Mutating a minibinder against a Microvirgula aerodenitrificans DUF4258 domain-containing protein

Target sequence: MITAELRDWLRVAAAENRILITLHAQQRMLERNISRIMIKKCLLLGTLIEGPSFDSAHNSDICKLGYYMAGCNYQVVAARSRDDPYAIVVTVINKETGHV

Starting design: NYSKKEKILAKEQRKEREKEKAAFLSKNYPEIYRAFVKEGNKAKVLKLVMKASGGSKKARKLLMQIKEALEDPDATPEDIIELIVQLLNA

The predicted pose of the binder on its target:
Amino acid sequence: MITAELRDWLRVAAAENRILITLHAQQRMLERNISRIMIKKCLLLGTLIEGPSFDSAHNSDICKLGYYMAGCNYQVVAARSRDDPYAIVVTVINKETGHV
Amino acid sequence: NYSKKEKILAKEQRKEREKEKAAFLSKNYPEIYRAFVKEGNKAKVLKLVMKASGGSKKARKLLMQIKEALEDPDATPEDIIELIVQLLNA
């Protein structure tokens, strides 16, 4: 899948609130003070930092998006699964990691 | 794809957490709940939440997130309630 297709797909999924946050990602959100609202804004408006790349193990296209809001510079690792209409949030990263 | 069991569990946990946080807010902080849910009065919500907040680093970060979320058309009421409850328990 090409970059523009994945980016647009994630944007549409987020706009339609089709966001699924894995249990692993939920734990990272608590640890790193990243909210569901921040994830949604990153999916809608975030900048591509890395990818897209294909994950054959999960039959999905993965990328890393970055965004800034609420005084926080952060990243969201998101996937489009070919088996699921949801944008899947794999993990989140706080780029202010000195304050873990 | 991520495991089917994990995806189902994540969806169910989210729904339950949303119900739990809304119930907590309405029962324990009825003025904040009413201001947000019944009146839609963002300035009053912010005032009441700021009054309840401490001065910790975590509380200041949560308050900043709440302030931005209250003015964000992409933020859902359930997500804002969850942030408010996190602040009140911080």

The 90-residue binder began with two contact patches. Its N-terminal loop and first helix lay against target Leu20, Gln26, His58 and Tyr86, with binder Lys7 bridging to target Asp84. Its fourth and fifth helices and their connecting loop covered target Ser35 to Leu44, along with Ala70. All structures and effects on binding were computed, not measured. Each mutant was compared with the working design, the best up to that point.

1. For p.Glu6Arg, p.Lys7Asp, p.Glu68Ala and p.Asp74Glu together, the model expected binding to fall sharply. It could not place the binder reliably. Binder Lys7 had paired with target Asp84, so an acid there may have been repelled, although the other three mutations could also have contributed.

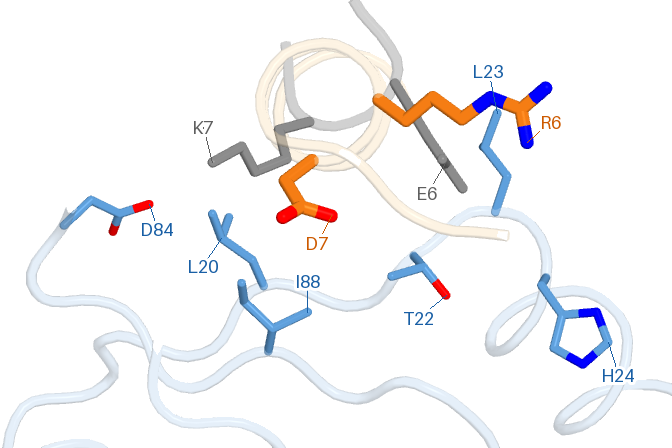
Binder p.Lys7Asp and p.Glu6Arg with target Leu20, Leu23 and Asp84; old side chains are gray, new ones orange and target residues blue. In every panel, a dashed line is a polar contact in that particular model; only those that persist from model to model count as bonds in the text.

2. As for p.Asp79Phe, the binder ended up with far worse predicted binding. Its position on the target became uncertain. Binder Asp79, in the fifth helix, had rested against target Arg36 and Ile37, where a small acid probably suited the nearby positive charge better than a bulky ring.

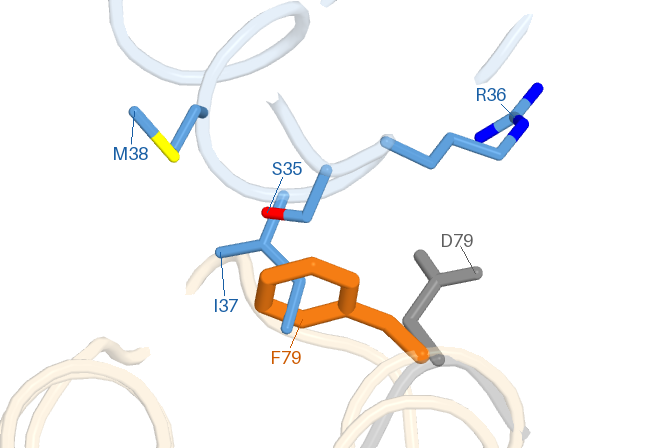
Binder p.Asp79Phe, laid onto the earlier pose, with target Arg36 and Ile37.

3. Per the model, binding after p.Gln65Met moved upward. Methionine, in the fourth helix, gave up glutamine's hydrogen bond to the target Asn33 backbone but still lay against target Met38 and Ala70, nonpolar neighbours that plausibly favored it. Binder Ala10 also gained contacts with target Thr22 and Gln26. This mutant became the working design.

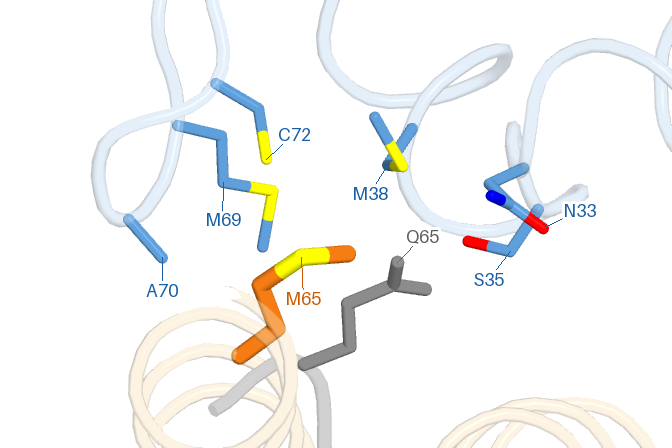
Binder p.Gln65Met with target Asn33, Met38 and Ala70.

4. The mutant carrying p.Gln13Ser and p.Lys58Arg was assessed next, and its predicted binding was stronger. In the first helix, Ser13 replaced glutamine's packing against target Leu23 and Gln26 with a hydrogen bond to Gln26. In the fourth, Lys58 had simply touched target Asn33, whereas arginine hydrogen-bonded to the backbone of both Asn33 and Ala70. Either change could have helped, and both were kept.

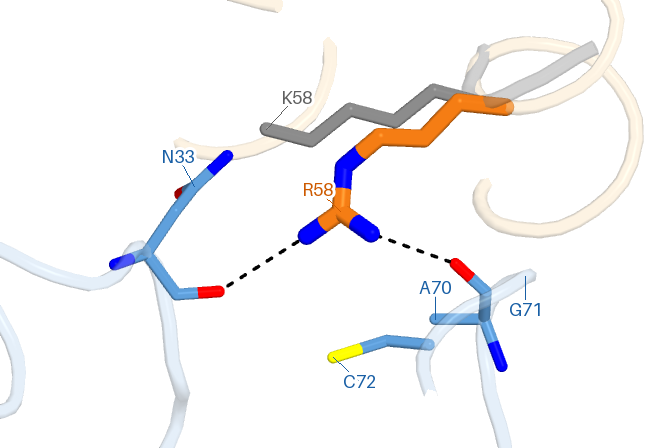
Binder p.Lys58Arg with target Asn33 and Ala70, the old binder laid onto the new pose.

5. For p.Tyr2Leu, the model expected binding to fall. Near the binder's N-terminus, leucine held on to target Ile88 but exchanged His58 for Thr22, suggesting that the aromatic ring fitted this site better. Tyrosine stayed.

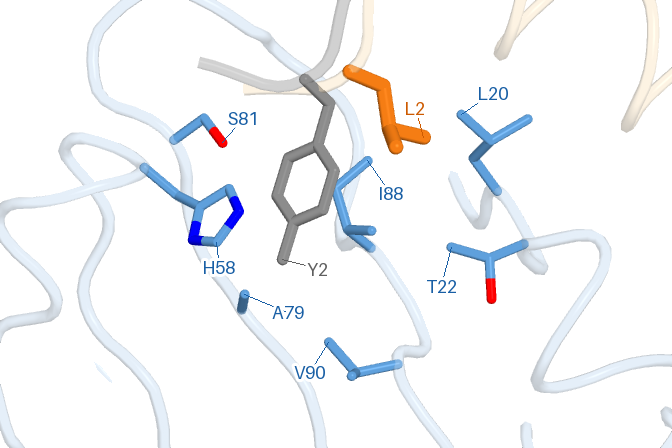
Binder p.Tyr2Leu with target Thr22, His58 and Ile88.

6. With p.Asn1Leu and p.Asp79Leu, the binder ended up binding far worse in the prediction. Leu1 lost asparagine's hydrogen bond to target Asp83, and Leu79 could not reproduce aspartate's salt bridge to target Arg36. The binder shifted, and its Ala10 and Ser13 lost their hydrogen bonds to target Gln26. The two mutations' effects could not be separated.

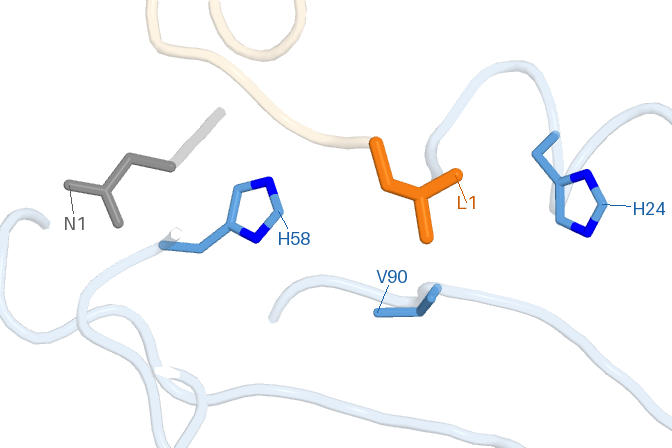
Binder p.Asn1Leu with target His58 and Val90, the old binder laid onto the new pose.

7. Per the model, binding after p.Tyr2Phe and p.Lys7Asp moved steeply downward. No dependable binding arrangement emerged. Phenylalanine removed a hydroxyl from the ring beside target His58 and Ile88, while aspartate reversed the charge facing target Asp84. The reversal, shared with mutant 1, was the likelier cause, though it was not tested alone.

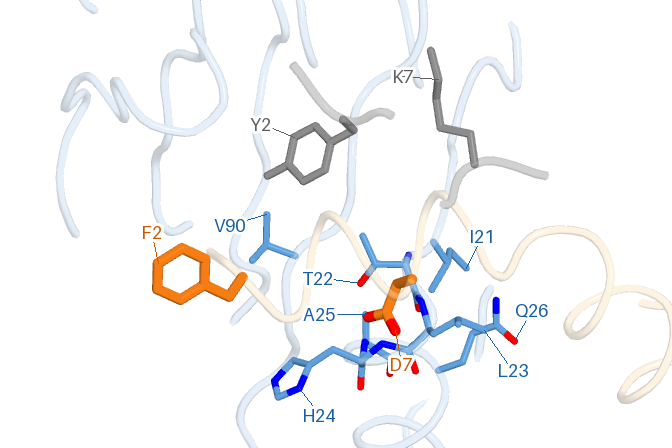
Binder p.Tyr2Phe and p.Lys7Asp, laid onto the earlier pose, with target Thr22, Leu23 and Val90.

8. Next came the p.Asp79Tyr mutant, whose predicted binding was much weaker. The binder again could not be positioned with confidence. Like phenylalanine and leucine, tyrosine lacked the charge to pair with target Arg36, and its hydroxyl was apparently no substitute.

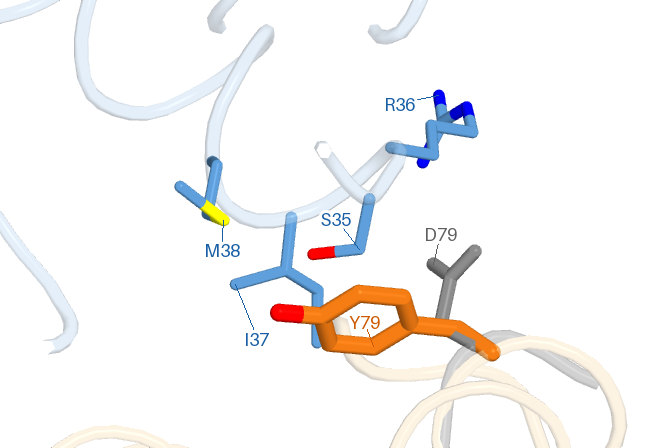
Binder p.Asp79Tyr, laid onto the earlier pose, with target Arg36 and Ile37.

9. For p.Arg17Met and p.Met65Gln, the model expected binding to fall. Binder Arg17 had hydrogen-bonded to target Gln26 and touched Leu30, whereas Met17 made no lasting contact. The restored Gln65 formed hydrogen bonds to target Asn33 and Ser35 but lost Met69. Together with mutant 3, this suggested that nonpolar packing mattered more than hydrogen bonding at binder position 65.

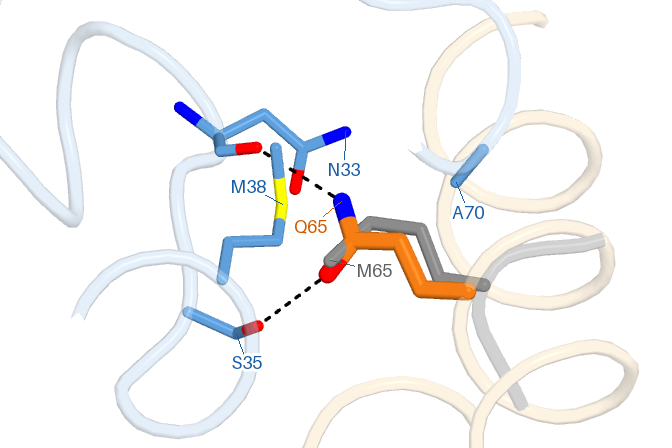
Binder p.Met65Gln with target Asn33, Ser35, Met38 and Ala70, the old binder laid onto the new pose.

10. As for p.Lys7Arg, p.Arg17Met, p.Lys61Gln and p.Asp74Tyr, the binder ended up with better predicted binding. In the binder loop, Asp74 had by then lost any stable contact; tyrosine reached target Ala15 and Leu44 and hydrogen-bonded through its backbone to Lys40. Arg7 still touched target Leu20, though without lysine's salt bridge in this structure. Met17 only grazed target Gln26, and Gln61 only grazed Ala70 and Gly71. The new nonpolar packing was a plausible, unproven source of the gain. All four mutations were carried forward.

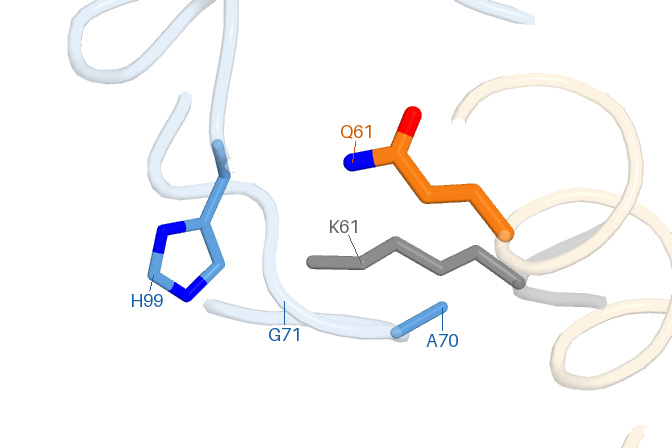
Binder p.Lys61Gln with target Ala70 and Gly71, the old binder laid onto the new pose.

11. Per the model, binding after p.Lys38Ile moved neither up nor down appreciably. Neither side chain at this position in the binder's second helix engaged the target. The mutation was not kept.

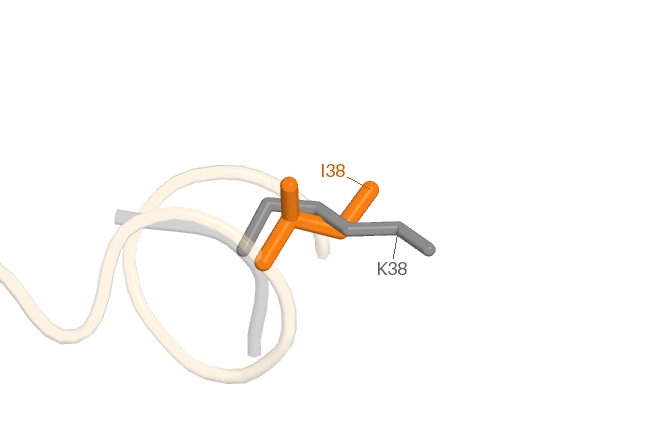
Binder p.Lys38Ile, with no target residue near enough to draw.

12. The p.Ser3Gly and p.Arg14Trp mutant was then assessed, and its predicted binding was stronger. Binder Arg14 had touched target Gln26 while sitting close to the like-charged Arg36. Tryptophan removed that likely repulsion and spread its ring across target Ile21, Gln26, Met29 and Arg36. Gly3 merely brushed target His58, but neighbouring Tyr2 gained hydrogen bonds to target Asp55 and Ser60, perhaps through added loop flexibility. Either mutation could have contributed, and both entered the working design.

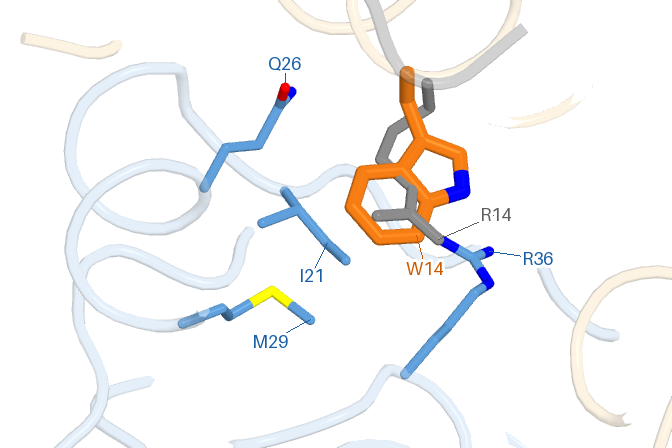
Binder p.Arg14Trp with target Ile21, Gln26, Met29 and Arg36.

13. For p.Ala10Arg, p.Glu68Asp, p.Tyr74Met and p.Leu83Val, the model expected binding to fall sharply. Arg10 still touched target Thr22 and Leu23 but lost alanine's backbone hydrogen bond to Gln26, and binder Trp14 came away from target Met29. Met74 and Val83 kept their predecessors' partners, and Asp68 lost only marginal contacts. Crowding at binder position 10 was one possible explanation.

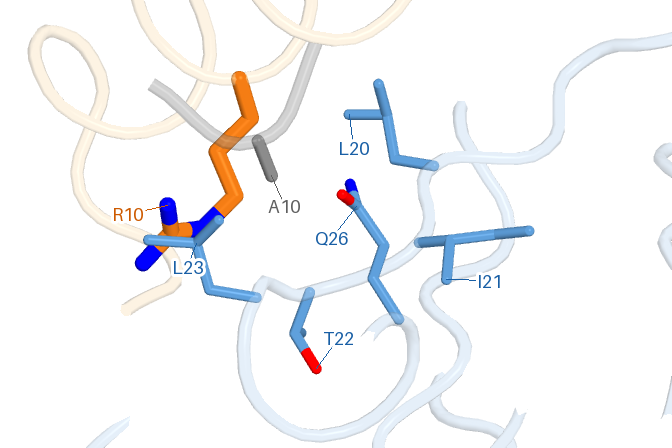
Binder p.Ala10Arg with target Thr22, Leu23 and Gln26.

14. With p.Gly3Thr, p.Ala10Leu, p.Met17Thr and p.Glu68Val, the binder ended up with worse predicted binding. Leu10 added contact with target Ile21, but binder positions 10, 13 and 17 all lost their hold on target Gln26, and Trp14 again left target Met29. Thr3 and Val68 made little or no contact. As in mutant 13, a larger residue at position 10 may have displaced the first helix.

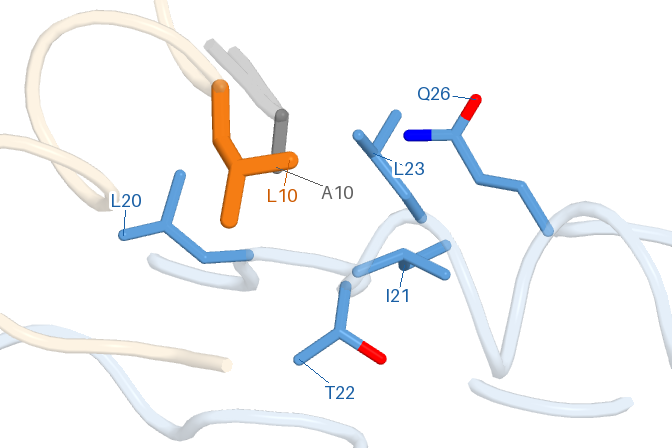
Binder p.Ala10Leu with target Ile21, Thr22, Leu23 and Gln26.

15. Per the model, binding after p.Arg7Glu, p.Lys11Leu, p.Met64Lys and p.Ala75Leu moved steeply downward. In the working design, binder Arg7 had bridged to target Asp83 and Asp84; glutamate lost both. Leu11 lost lysine's contacts with target Leu20 and Tyr86. Lys64 stayed against target Ala70, and Leu75 packed against target Ile37 and Lys41. Charge reversal at position 7 was again the main suspect.

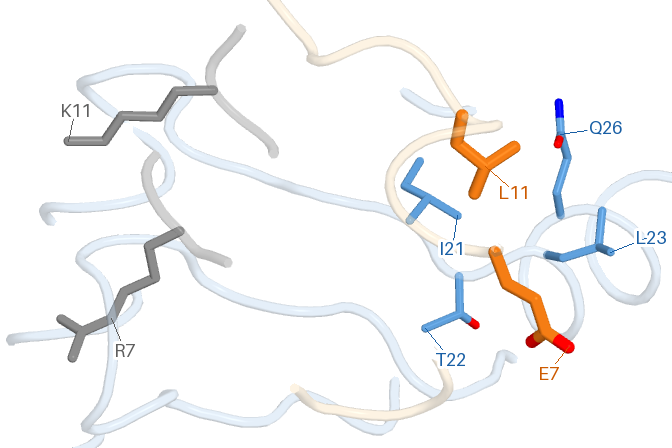
Binder p.Arg7Glu and p.Lys11Leu with target Thr22, Leu23 and Gln26, the old binder laid onto the new pose.

16. The mutant with p.Lys11Arg and p.Tyr74Phe followed, and its predicted binding was on par with the working design's. Phe74 preserved the contacts with target Ala15, Lys40 and Leu44, so the hydroxyl seemed dispensable. Arg11 kept target Tyr86 but lost Leu20. Neither mutation was adopted.

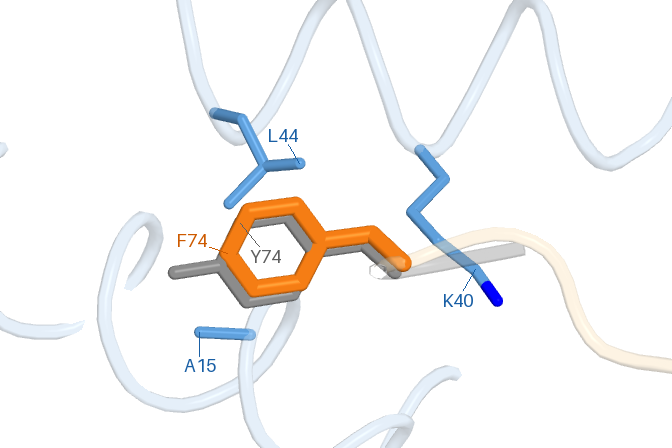
Binder p.Tyr74Phe with target Ala15, Lys40 and Leu44.

17. For p.Lys11Ala and p.Gln61Arg, the model expected binding to hold. Ala11 lost target Tyr86 and scarcely reached Leu20, while Arg61 turned a glancing contact with target Gly71 into a firmer one. Either both positions were tolerant or the effects cancelled. The working design was unchanged.

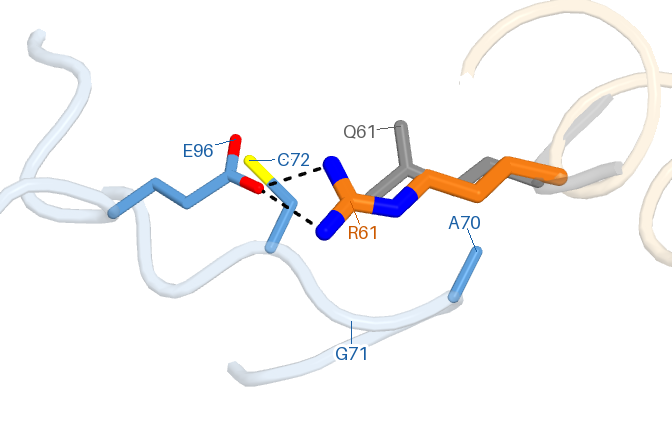
Binder p.Gln61Arg with target Ala70, Gly71 and Cys72.

The best design overall was mutant 12, with a confidently modelled interface and far better predicted binding than the start. It carried p.Ser3Gly, p.Lys7Arg, p.Gln13Ser, p.Arg14Trp, p.Arg17Met, p.Lys58Arg, p.Lys61Gln, p.Gln65Met and p.Asp74Tyr.

Final design: NYGKKERILAKESWKEMEKEKAAFLSKNYPEIYRAFVKEGNKAKVLKLVMKASGGSKRARQLLMMIKEALEDPYATPEDIIELIVQLLNA

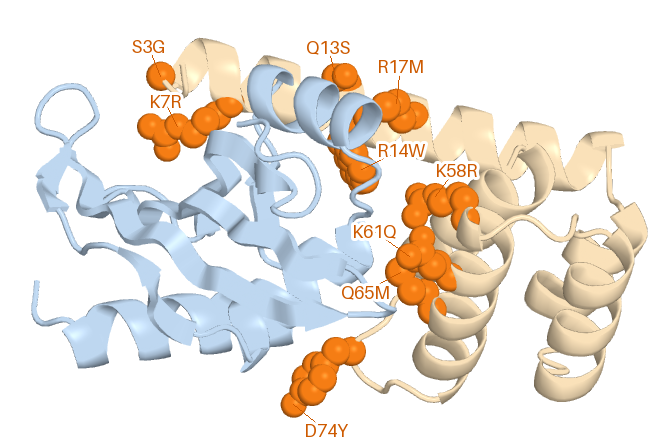
The whole final complex, with the target pale blue, the binder pale orange and side chains that differ from the start as orange spheres.

The clearest preferences in the predictions came from single mutations. They favored binder Tyr2 beside target His58 and Ile88, nonpolar Met65 against target Met38, Met69 and Ala70, and acidic Asp79, which finally bridged to target Arg36 and Lys40.

Less certainly, because the mutations came in groups, they favored a positive side chain at binder position 7 facing target Asp83 and Asp84, and small residues at 10 and 13 near target Gln26. They also favored tryptophan at 14 over target Ile21 and Met29, arginine at 58 by target Asn33, and an aromatic ring at 74 against target Ala15 and Leu44. Binder positions 11, 38 and 61 appeared to allow more freedom. The changes to avoid, by these predictions, were leucine at position 2, an acid at 7, bulk at 10, and an aromatic or other large uncharged side chain at 79.